Target, a DUF4926 domain-containing protein from Bacillota: MLKEYDVVRAKSDLNPLIPRGTKGAVMLILHENPNKYEVEFVDENGETLELLTVGDDDLELVEN

Starting antibody Fv, with heavy (HC) and light (LC) chains each numbered sequentially: VH: EVQLVESGGGLVQPGGSLRLSCAASGFTLSLYYIHWVRQAPGKGLEWVASIQPKLGKTYYADSVKGRFTISADTSKNTAYLQMNSLRAEDTAVYYCARLTLSSSSFAQSYWGQGTLVTVSS VL: DIQMTQSPSSLSASVGDRVTITCRASQSIYRWLAWYQQKPGKAPKLLIYSADNLQSGVPSRFSGSRSGTDFTLTISSLQPEDFATYYCQQYNNLDRLTFGQGTKVEIK

The two are predicted to dock like this:
Amino acid sequence: MLKEYDVVRAKSDLNPLIPRGTKGAVMLILHENPNKYEVEFVDENGETLELLTVGDDDLELVEN
Amino acid sequence: EVQLVESGGGLVQPGGSLRLSCAASGFTLSLYYIHWVRQAPGKGLEWVASIQPKLGKTYYADSVKGRFTISADTSKNTAYLQMNSLRAEDTAVYYCARLTLSSSSFAQSYWGQGTLVTVSS
Amino acid sequence: DIQMTQSPSSLSASVGDRVTITCRASQSIYRWLAWYQQKPGKAPKLLIYSADNLQSGVPSRFSGSRSGTDFTLTISSLQPEDFATYYCQQYNNLDRLTFGQGTKVEIK
Repeated sequence: MLKEYDVVRAKSDLNPLIPRGTKGAVMLILHENPNKYEVEFVDENGETLELLTVGDDDLELVEN
Repeated sequence: EVQLVESGGGLVQPGGSLRLSCAASGFTLSLYYIHWVRQAPGKGLEWVASIQPKLGKTYYADSVKGRFTISADTSKNTAYLQMNSLRAEDTAVYYCARLTLSSSSFAQSYWGQGTLVTVSS
Repeated sequence: DIQMTQSPSSLSASVGDRVTITCRASQSIYRWLAWYQQKPGKAPKLLIYSADNLQSGVPSRFSGSRSGTDFTLTISSLQPEDFATYYCQQYNNLDRLTFGQGTKVEIK
């Protein structure tokens, strides 16, 4: 289960603004079982692209 | 728990003005694209305008540019559509919607119940 | 502008029939197309997103497909609750959404 402020990336193209590999941060945990998150996706400068509601299957935790 | 409630519709004469409201609950409106979509009696859906308040982005259909203004008040969690220089062809039910479409299994489409605007002499 | 040409504009069918509705985009929209169902007096309801992904809670008799710029909504066995108007909607261009003209499905 991801935690608030975990850094993630999109596992696949989520929509026209959020291609696979786009980084984001978990802003809220909306639900457990199934896990449901609000994620703020950002560009390479850290500027917000879009907030999306996504699940575990949509995300990959970014390793340090 | 996510709700959108439109209000402010009514009867107005051509050339008149009207302001529609879209009160949101269950989410922070300023973080999402909010859309106005209208439907004339017996006709299809027509996108009108969109706003993303946090990003400061607004978009308008060609048919309403220069006459309609979309805005939001974050303190009231409410979006607005100011409609000026109204014409008979603006007669429609106006919906506000949060259309957070994605390939995720949690893709979301939330619509209000609609508010009727009638532009007639 | 991306224009969405939907066909047919209306059709009549019997319970149990296979129903197919098509939507053609005027330019490439990749898979960024949604299908909605709307019943009289109600707001639209999302059925299909990303061209072929079924929304949670929507019966499995509904399906979507894509071939280039041609998109299809199929109801494999029409039920009485399926008579409604159906719309496609592109979201490839998020600064200008467009809907198809709609297809009214009536039960014979």

All structures and effects on binding here are a prediction model's estimates, and none was measured.

## Variant 1

Given HC p.Tyr33Met/LC p.Tyr91Asn, the binder was predicted to bind worse than its parent, the best design so far. HC Tyr33 (CDR-H1) had grazed target Glu50, and LC Tyr91 (CDR-L3) had rested against target Pro16. The variant could not be placed reliably, so the cost of losing either ring was unclear.

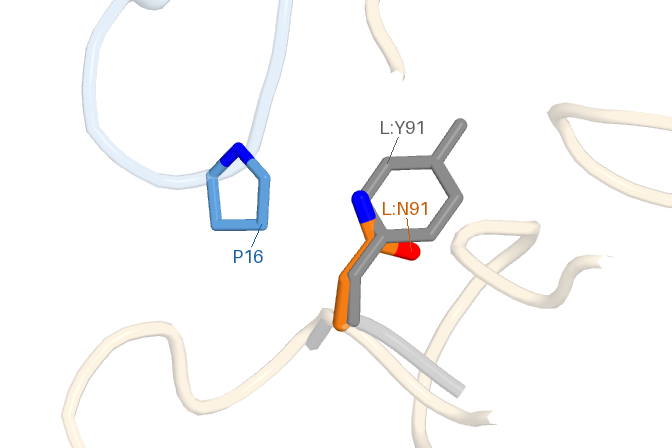
LC p.Tyr91Asn near target Pro16, with the old side chain gray, the new one orange and the target blue. Dashes in these pictures mark polar contacts in a single prediction; the text follows the consensus of the predictions, so the two can differ.

## Variant 2

HC p.Ser102Arg/p.Phe106Tyr was modelled as a strongly affinity-reducing change. In CDR-H3, HC Ser102 had touched target Leu14, while HC Phe106 covered target Lys36 and Thr53 to Gly55. No dependable pose emerged, though a long, charged arginine may have fitted poorly beside the leucine.

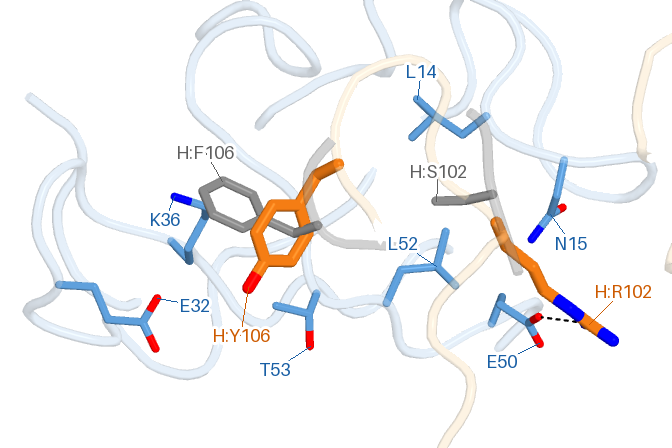
HC p.Ser102Arg/p.Phe106Tyr with target residues including Leu14, Lys36 and Thr53.

## Variant 3

Predicted binding after HC p.Lys54Pro/p.Ser103Gly was reduced. HC Lys54 (CDR-H2) had formed a salt bridge with target Glu40, and HC Ser103 had hydrogen-bonded to the backbone of target Asp13 and Leu14. The replacements removed a charge and a hydroxyl, but the pose was too uncertain to show which mattered.

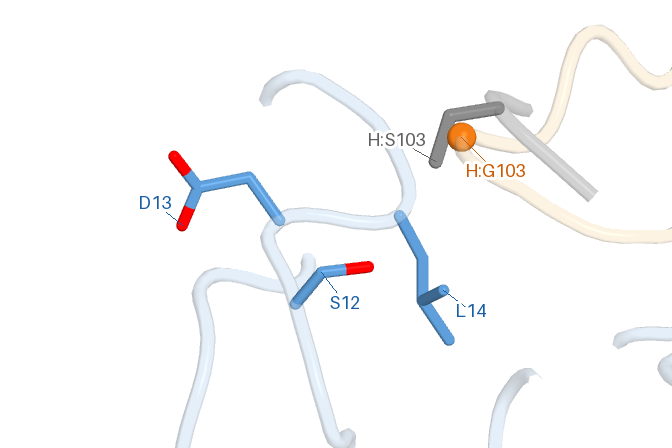
HC p.Ser103Gly beside target Ser12, Asp13 and Leu14.

## Variant 4

Between the parent and HC p.Ser105Pro/p.Phe106Tyr, the better predicted binder was the variant, by far. HC Tyr106 kept the phenylalanine's contacts with target Lys36, Val54 and Gly55, left Thr53, and reached Pro34, Asp57 and Asp58. It hydrogen-bonded to target Asp57 and, through its backbone, to Lys36. HC Pro105 only brushed target Asp58, where serine had made no lasting contact, and may have stiffened the loop.

Elsewhere, HC Tyr33 and Leu55 engaged target Glu50, while the HC Lys54 salt bridge, an HC Leu101 hydrogen bond and the LC Tyr91 packing were lost. Since variant 2 also carried the tyrosine, its value apparently depended on the accompanying replacement. Both replacements were carried forward.

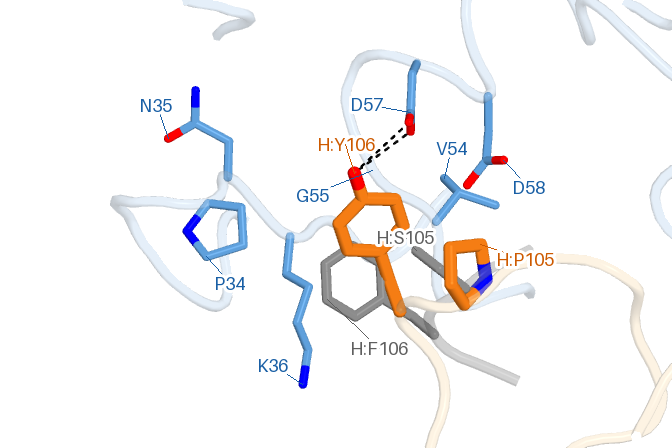
HC p.Ser105Pro/p.Phe106Tyr with target Pro34 to Lys36, Val54, Gly55, Asp57 and Asp58.

## Variant 5

HC p.Leu31Asp/p.Ala107Asp was expected to leave the binder better able to bind. HC Asp31 (CDR-H1) kept the leucine's contact with target Leu51 and added Glu38, although neighboring acids would ordinarily repel. HC Asp107 settled against target Thr53, which alanine had only skimmed. HC Tyr32 gained a hydrogen bond to that threonine but stopped packing against target Glu38. The closer fit around the threonine may have helped, and this variant became the parent.

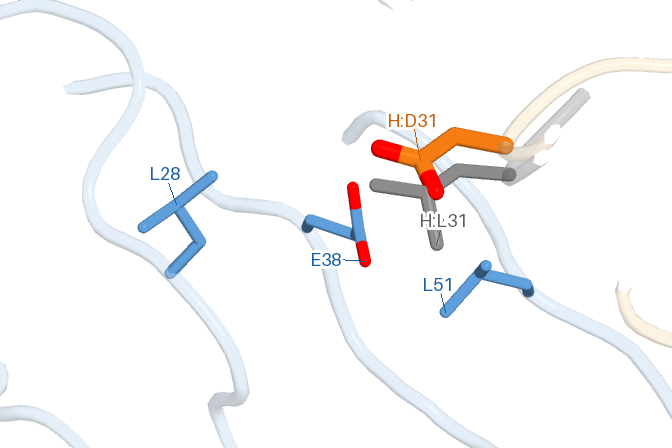
HC p.Leu31Asp near target Leu28, Glu38 and Leu51.

## Variant 6

With HC p.Ser103Gly/LC p.Leu94Phe, the binder was predicted to bind far worse. HC Gly103 kept the backbone-to-backbone bond with target Leu14 but lost the serine's side-chain bonds to the Asp13 and Leu14 backbone. LC Phe94 added target Asn15 to the leucine's contacts with Pro16 and Leu17. Together with variant 3, this suggested a need for the serine hydroxyl, although the glycine was never tested alone.

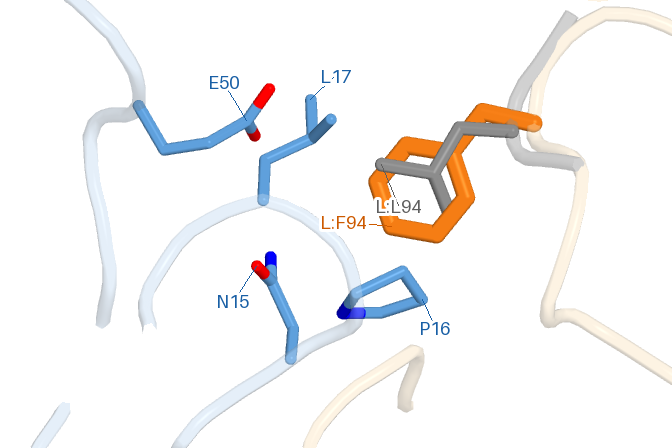
LC p.Leu94Phe with target Asn15, Pro16, Leu17 and Glu50.

## Variant 7

HC p.Asp31Leu/p.Asp107Phe was computed to be a strongly affinity-reducing change. Restoring HC Leu31 kept the contact with target Leu51 but gave up Glu38, and HC Phe107 failed to hold target Thr53. Short polar side chains seemed to suit these strand residues better than hydrophobic ones, despite the clash of charges.

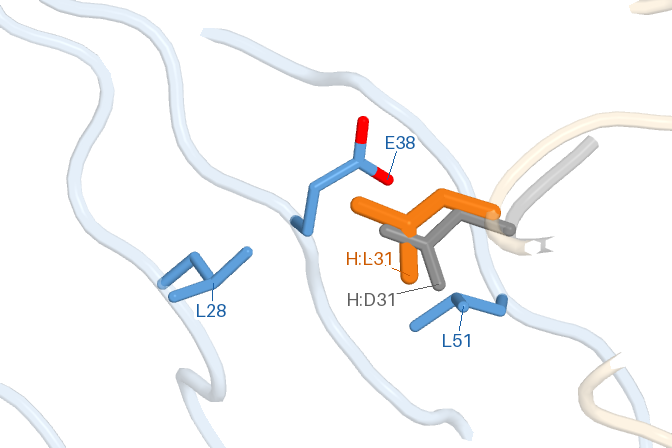
HC p.Asp31Leu near target Leu28, Glu38 and Leu51.

## Variant 8

Modelled binding after HC p.Ser104Lys/p.Tyr106Lys was sharply reduced. HC Ser104 had lain against target Val54 and hydrogen-bonded to Asp58, next to the patch covered by HC Tyr106. The variant had no trustworthy pose. Lysines might seem suited to the nearby acids, but probably could not substitute for a compact hydroxyl and a flat ring.

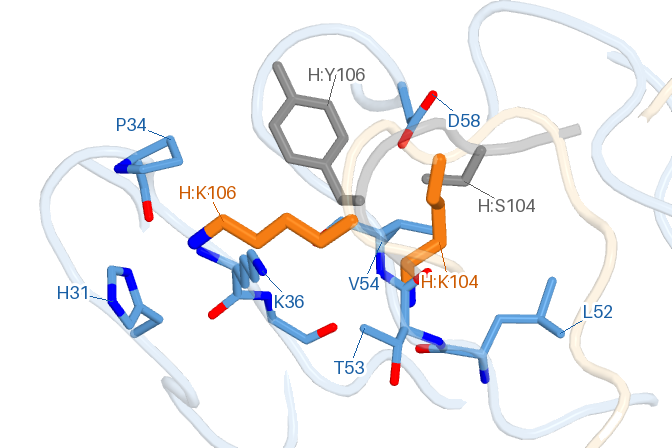
HC p.Ser104Lys/p.Tyr106Lys laid onto the parent's pose, with target residues including Lys36, Val54 and Asp58.

## Variant 9

Of the parent and HC p.Asp31Tyr/p.Leu55Lys, the predictions greatly favored the parent. HC Tyr31 touched target Leu51 but no longer Glu38. HC Lys55 (CDR-H2) merely grazed target Thr48 and Leu49, whereas leucine had packed against Thr48 and Glu50. HC Tyr33 lost target Glu50, HC Tyr32 switched its hydrogen bond from target Thr53 to Glu38, and new packing at target Leu51 and Leu52 apparently did not compensate.

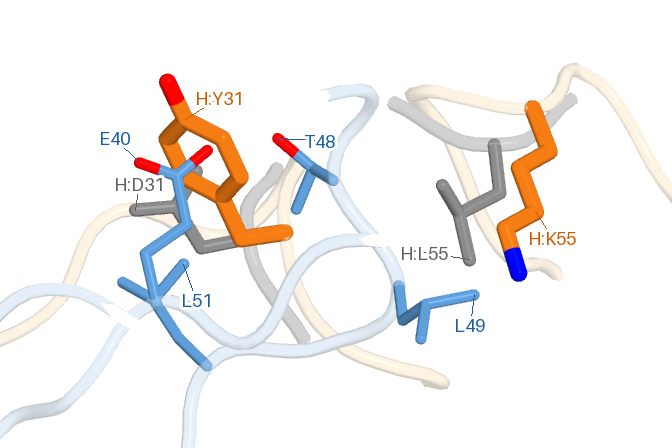
HC p.Asp31Tyr/p.Leu55Lys with target Glu40, Thr48, Leu49 and Leu51, the parent laid onto the variant's pose.

## Variant 10

HC p.Tyr32Asn/p.Lys54Asn was expected to leave the binder less able to bind. HC Asn32, perhaps too short, lost the tyrosine's hydrogen bond to target Thr53, although HC Arg98 gained one. HC position 54 made only faint contact before and after. Packing also lapsed between HC Asp31 and target Leu51, and between HC Tyr106 and target Asp58.

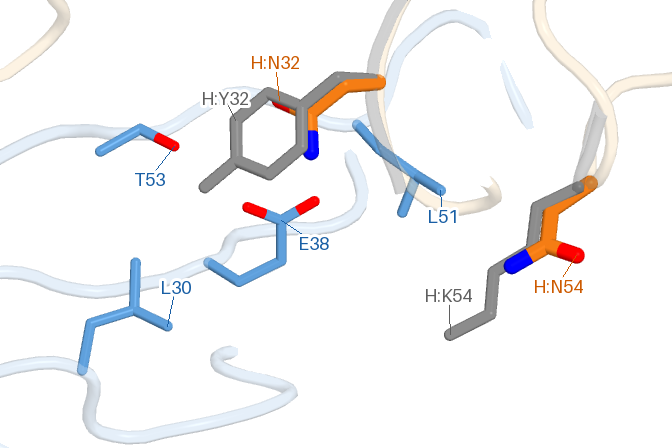
HC p.Tyr32Asn/p.Lys54Asn with target Leu30, Glu38, Leu51 and Thr53.

## Variant 11

Given HC p.Leu55Lys/p.Thr100His, the binder was predicted to bind better. HC Lys55 traded the leucine's packing for a hydrogen bond to the target Leu49 backbone, while HC Lys57 lost its own bond there and its salt bridge with target Glu50. HC Tyr32 engaged target Glu38, and HC Arg98 bonded to target Thr53. Neither threonine nor histidine at HC 100 held the target, so any effect there was probably indirect. The same lysine had lacked its backbone bond in variant 9, suggesting that context mattered. Both replacements entered the parent.

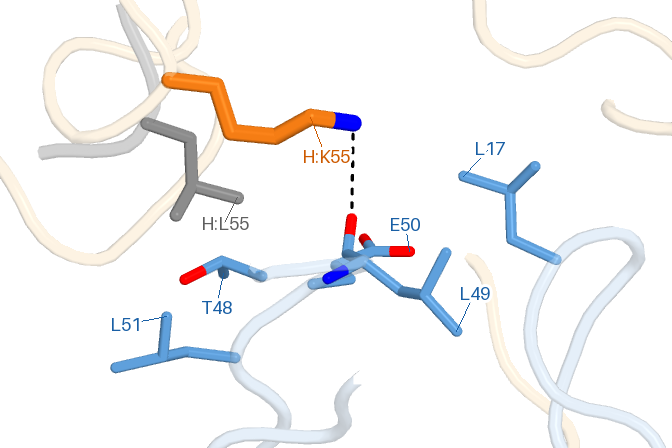
HC p.Leu55Lys with target Leu17 and Thr48 to Leu51.

## Variant 12

HC p.Asp31Thr/LC p.Arg31Lys was modelled as an affinity-reducing change. HC Thr31 kept target Leu51 but lost Glu38, and HC Ser103 lost its side-chain bond to the target Leu14 backbone. LC Lys31 (CDR-L1) just reached target Asp13, where arginine had made no stable contact. As with leucine and tyrosine, relieving the charge clash at HC 31 brought no evident benefit, so polarity alone seemed insufficient.

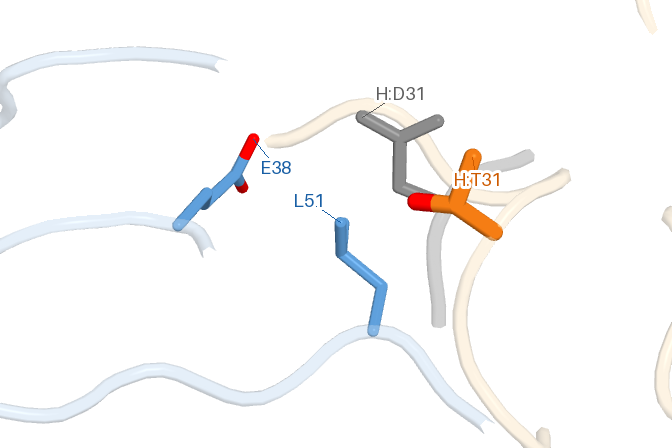
HC p.Asp31Thr beside target Glu38 and Leu51.

## Variant 13

Predicted binding after HC p.Leu101Phe/LC p.Tyr91Ser fell steeply. HC Leu101 had bonded to target Asn15 through its backbone, and LC Tyr91 had only brushed target Pro16. These contacts did not explain so large a loss, and the variant's pose was unresolved. Either side chain may have supported the binder's loops.

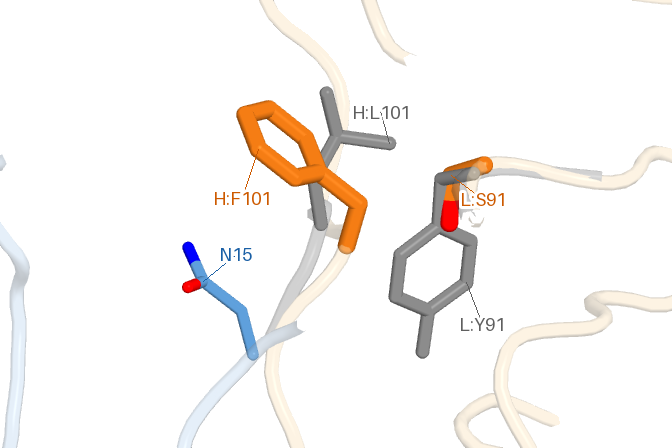
HC p.Leu101Phe/LC p.Tyr91Ser with target Asn15.

## Variant 14

Between the parent and HC p.Lys55Arg/p.Tyr106Asp, the parent was by far the better predicted binder. HC Arg55 extended the lysine's backbone bonding to target Thr48 as well as Leu49, and packed against both. HC Asp106 bonded to the target Gly55 backbone, but lost Pro34 and the Asp57 hydrogen bond and put a negative charge beside Asp58. Losing the ring and adding repulsion plausibly outweighed the new bonds.

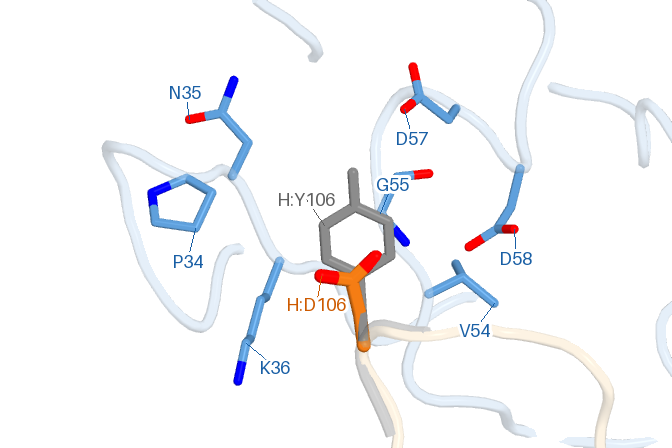
HC p.Tyr106Asp with target Pro34, Lys36, Gly55, Asp57 and Asp58.

## Variant 15

HC p.Ser104Thr/LC p.Leu94Ile was expected to leave the binder less able to bind. HC Thr104 kept the hydrogen bond to target Asp58 but lost Val54, and LC Ile94 kept target Pro16 but lost Leu17. HC Tyr32 also released target Glu38, and HC Arg98 released target Thr53. Both new side chains branch close to the backbone, which may have spoiled a close fit.

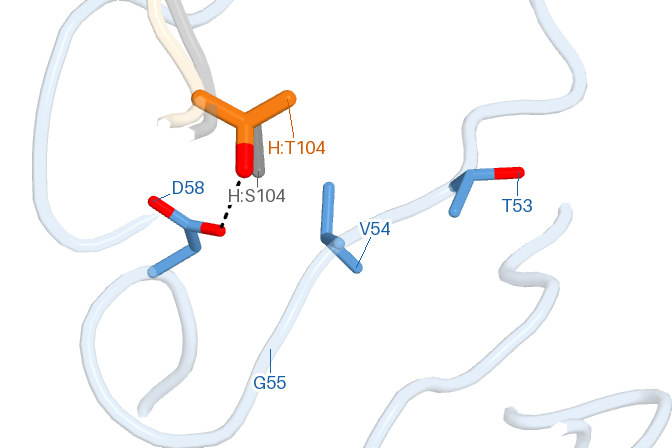
HC p.Ser104Thr beside target Thr53, Val54, Gly55 and Asp58.

## Variant 16

With HC p.Tyr106His/LC p.Trp32Val, the binder was predicted to bind far worse. LC Trp32 (CDR-L1) had covered the target loop from Asp13 to Pro16, and HC Tyr106 had stretched from target Pro34 to Asp58. No reliable pose was found, possibly because the smaller side chains left both surfaces uncovered.

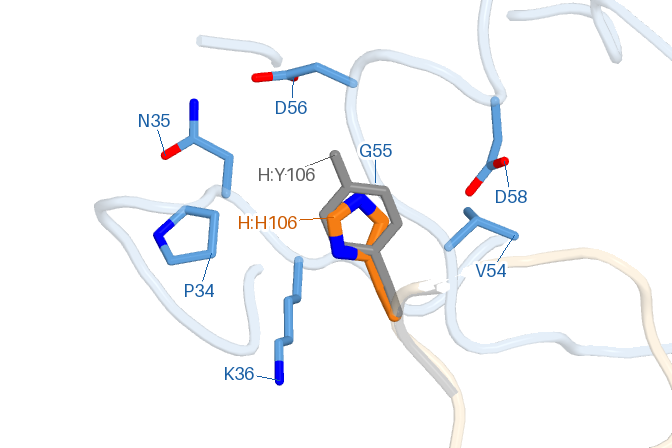
HC p.Tyr106His laid onto the parent's pose, with target residues including Pro34, Lys36, Val54 and Asp58.

## The best design and the target's preferences

Variant 11 was the best overall, with a confidently modelled interface and far better predicted binding than the start. It carried HC p.Leu31Asp/p.Leu55Lys/p.Thr100His/p.Ser105Pro/p.Phe106Tyr/p.Ala107Asp and an unchanged LC.

Final sequence: VH: EVQLVESGGGLVQPGGSLRLSCAASGFTLSDYYIHWVRQAPGKGLEWVASIQPKKGKTYYADSVKGRFTISADTSKNTAYLQMNSLRAEDTAVYYCARLHLSSSPYDQSYWGQGTLVTVSS VL: DIQMTQSPSSLSASVGDRVTITCRASQSIYRWLAWYQQKPGKAPKLLIYSADNLQSGVPSRFSGSRSGTDFTLTISSLQPEDFATYYCQQYNNLDRLTFGQGTKVEIK

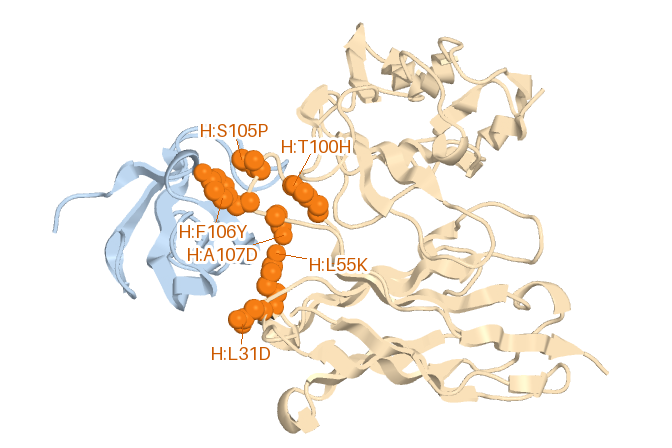
The whole final complex, with the target pale blue, the binder pale orange and side chains differing from the start as orange spheres.

Because replacements came in pairs, preferences at single positions remained inferences. The predictions favored tyrosine at HC 106, alongside Pro105, to cover target Pro34, Lys36, Val54 and Gly55 and bond to Asp57. They favored small serine hydroxyls at HC 103 and 104, for the target's Asp13 and Leu14 backbone and its Asp58. The target loop from Asp13 to Leu17 suited the broad ring of LC Trp32 and the hydrophobic LC Leu94.

Along the target's strands, the favored partners were polar: HC Asp31, Tyr32, Arg98 and Asp107 around Glu38 and Thr53, and HC Lys55, with His100 present, at the Leu49 backbone.

The predictions argued against larger side chains at HC 101, 102 and 104, glycine at HC 103, replacing HC Asp31, and shrinking the aromatics at HC 32 and 106 or LC 32 and 91. Matching charges alone was a poor guide to predicted binding on this acidic surface.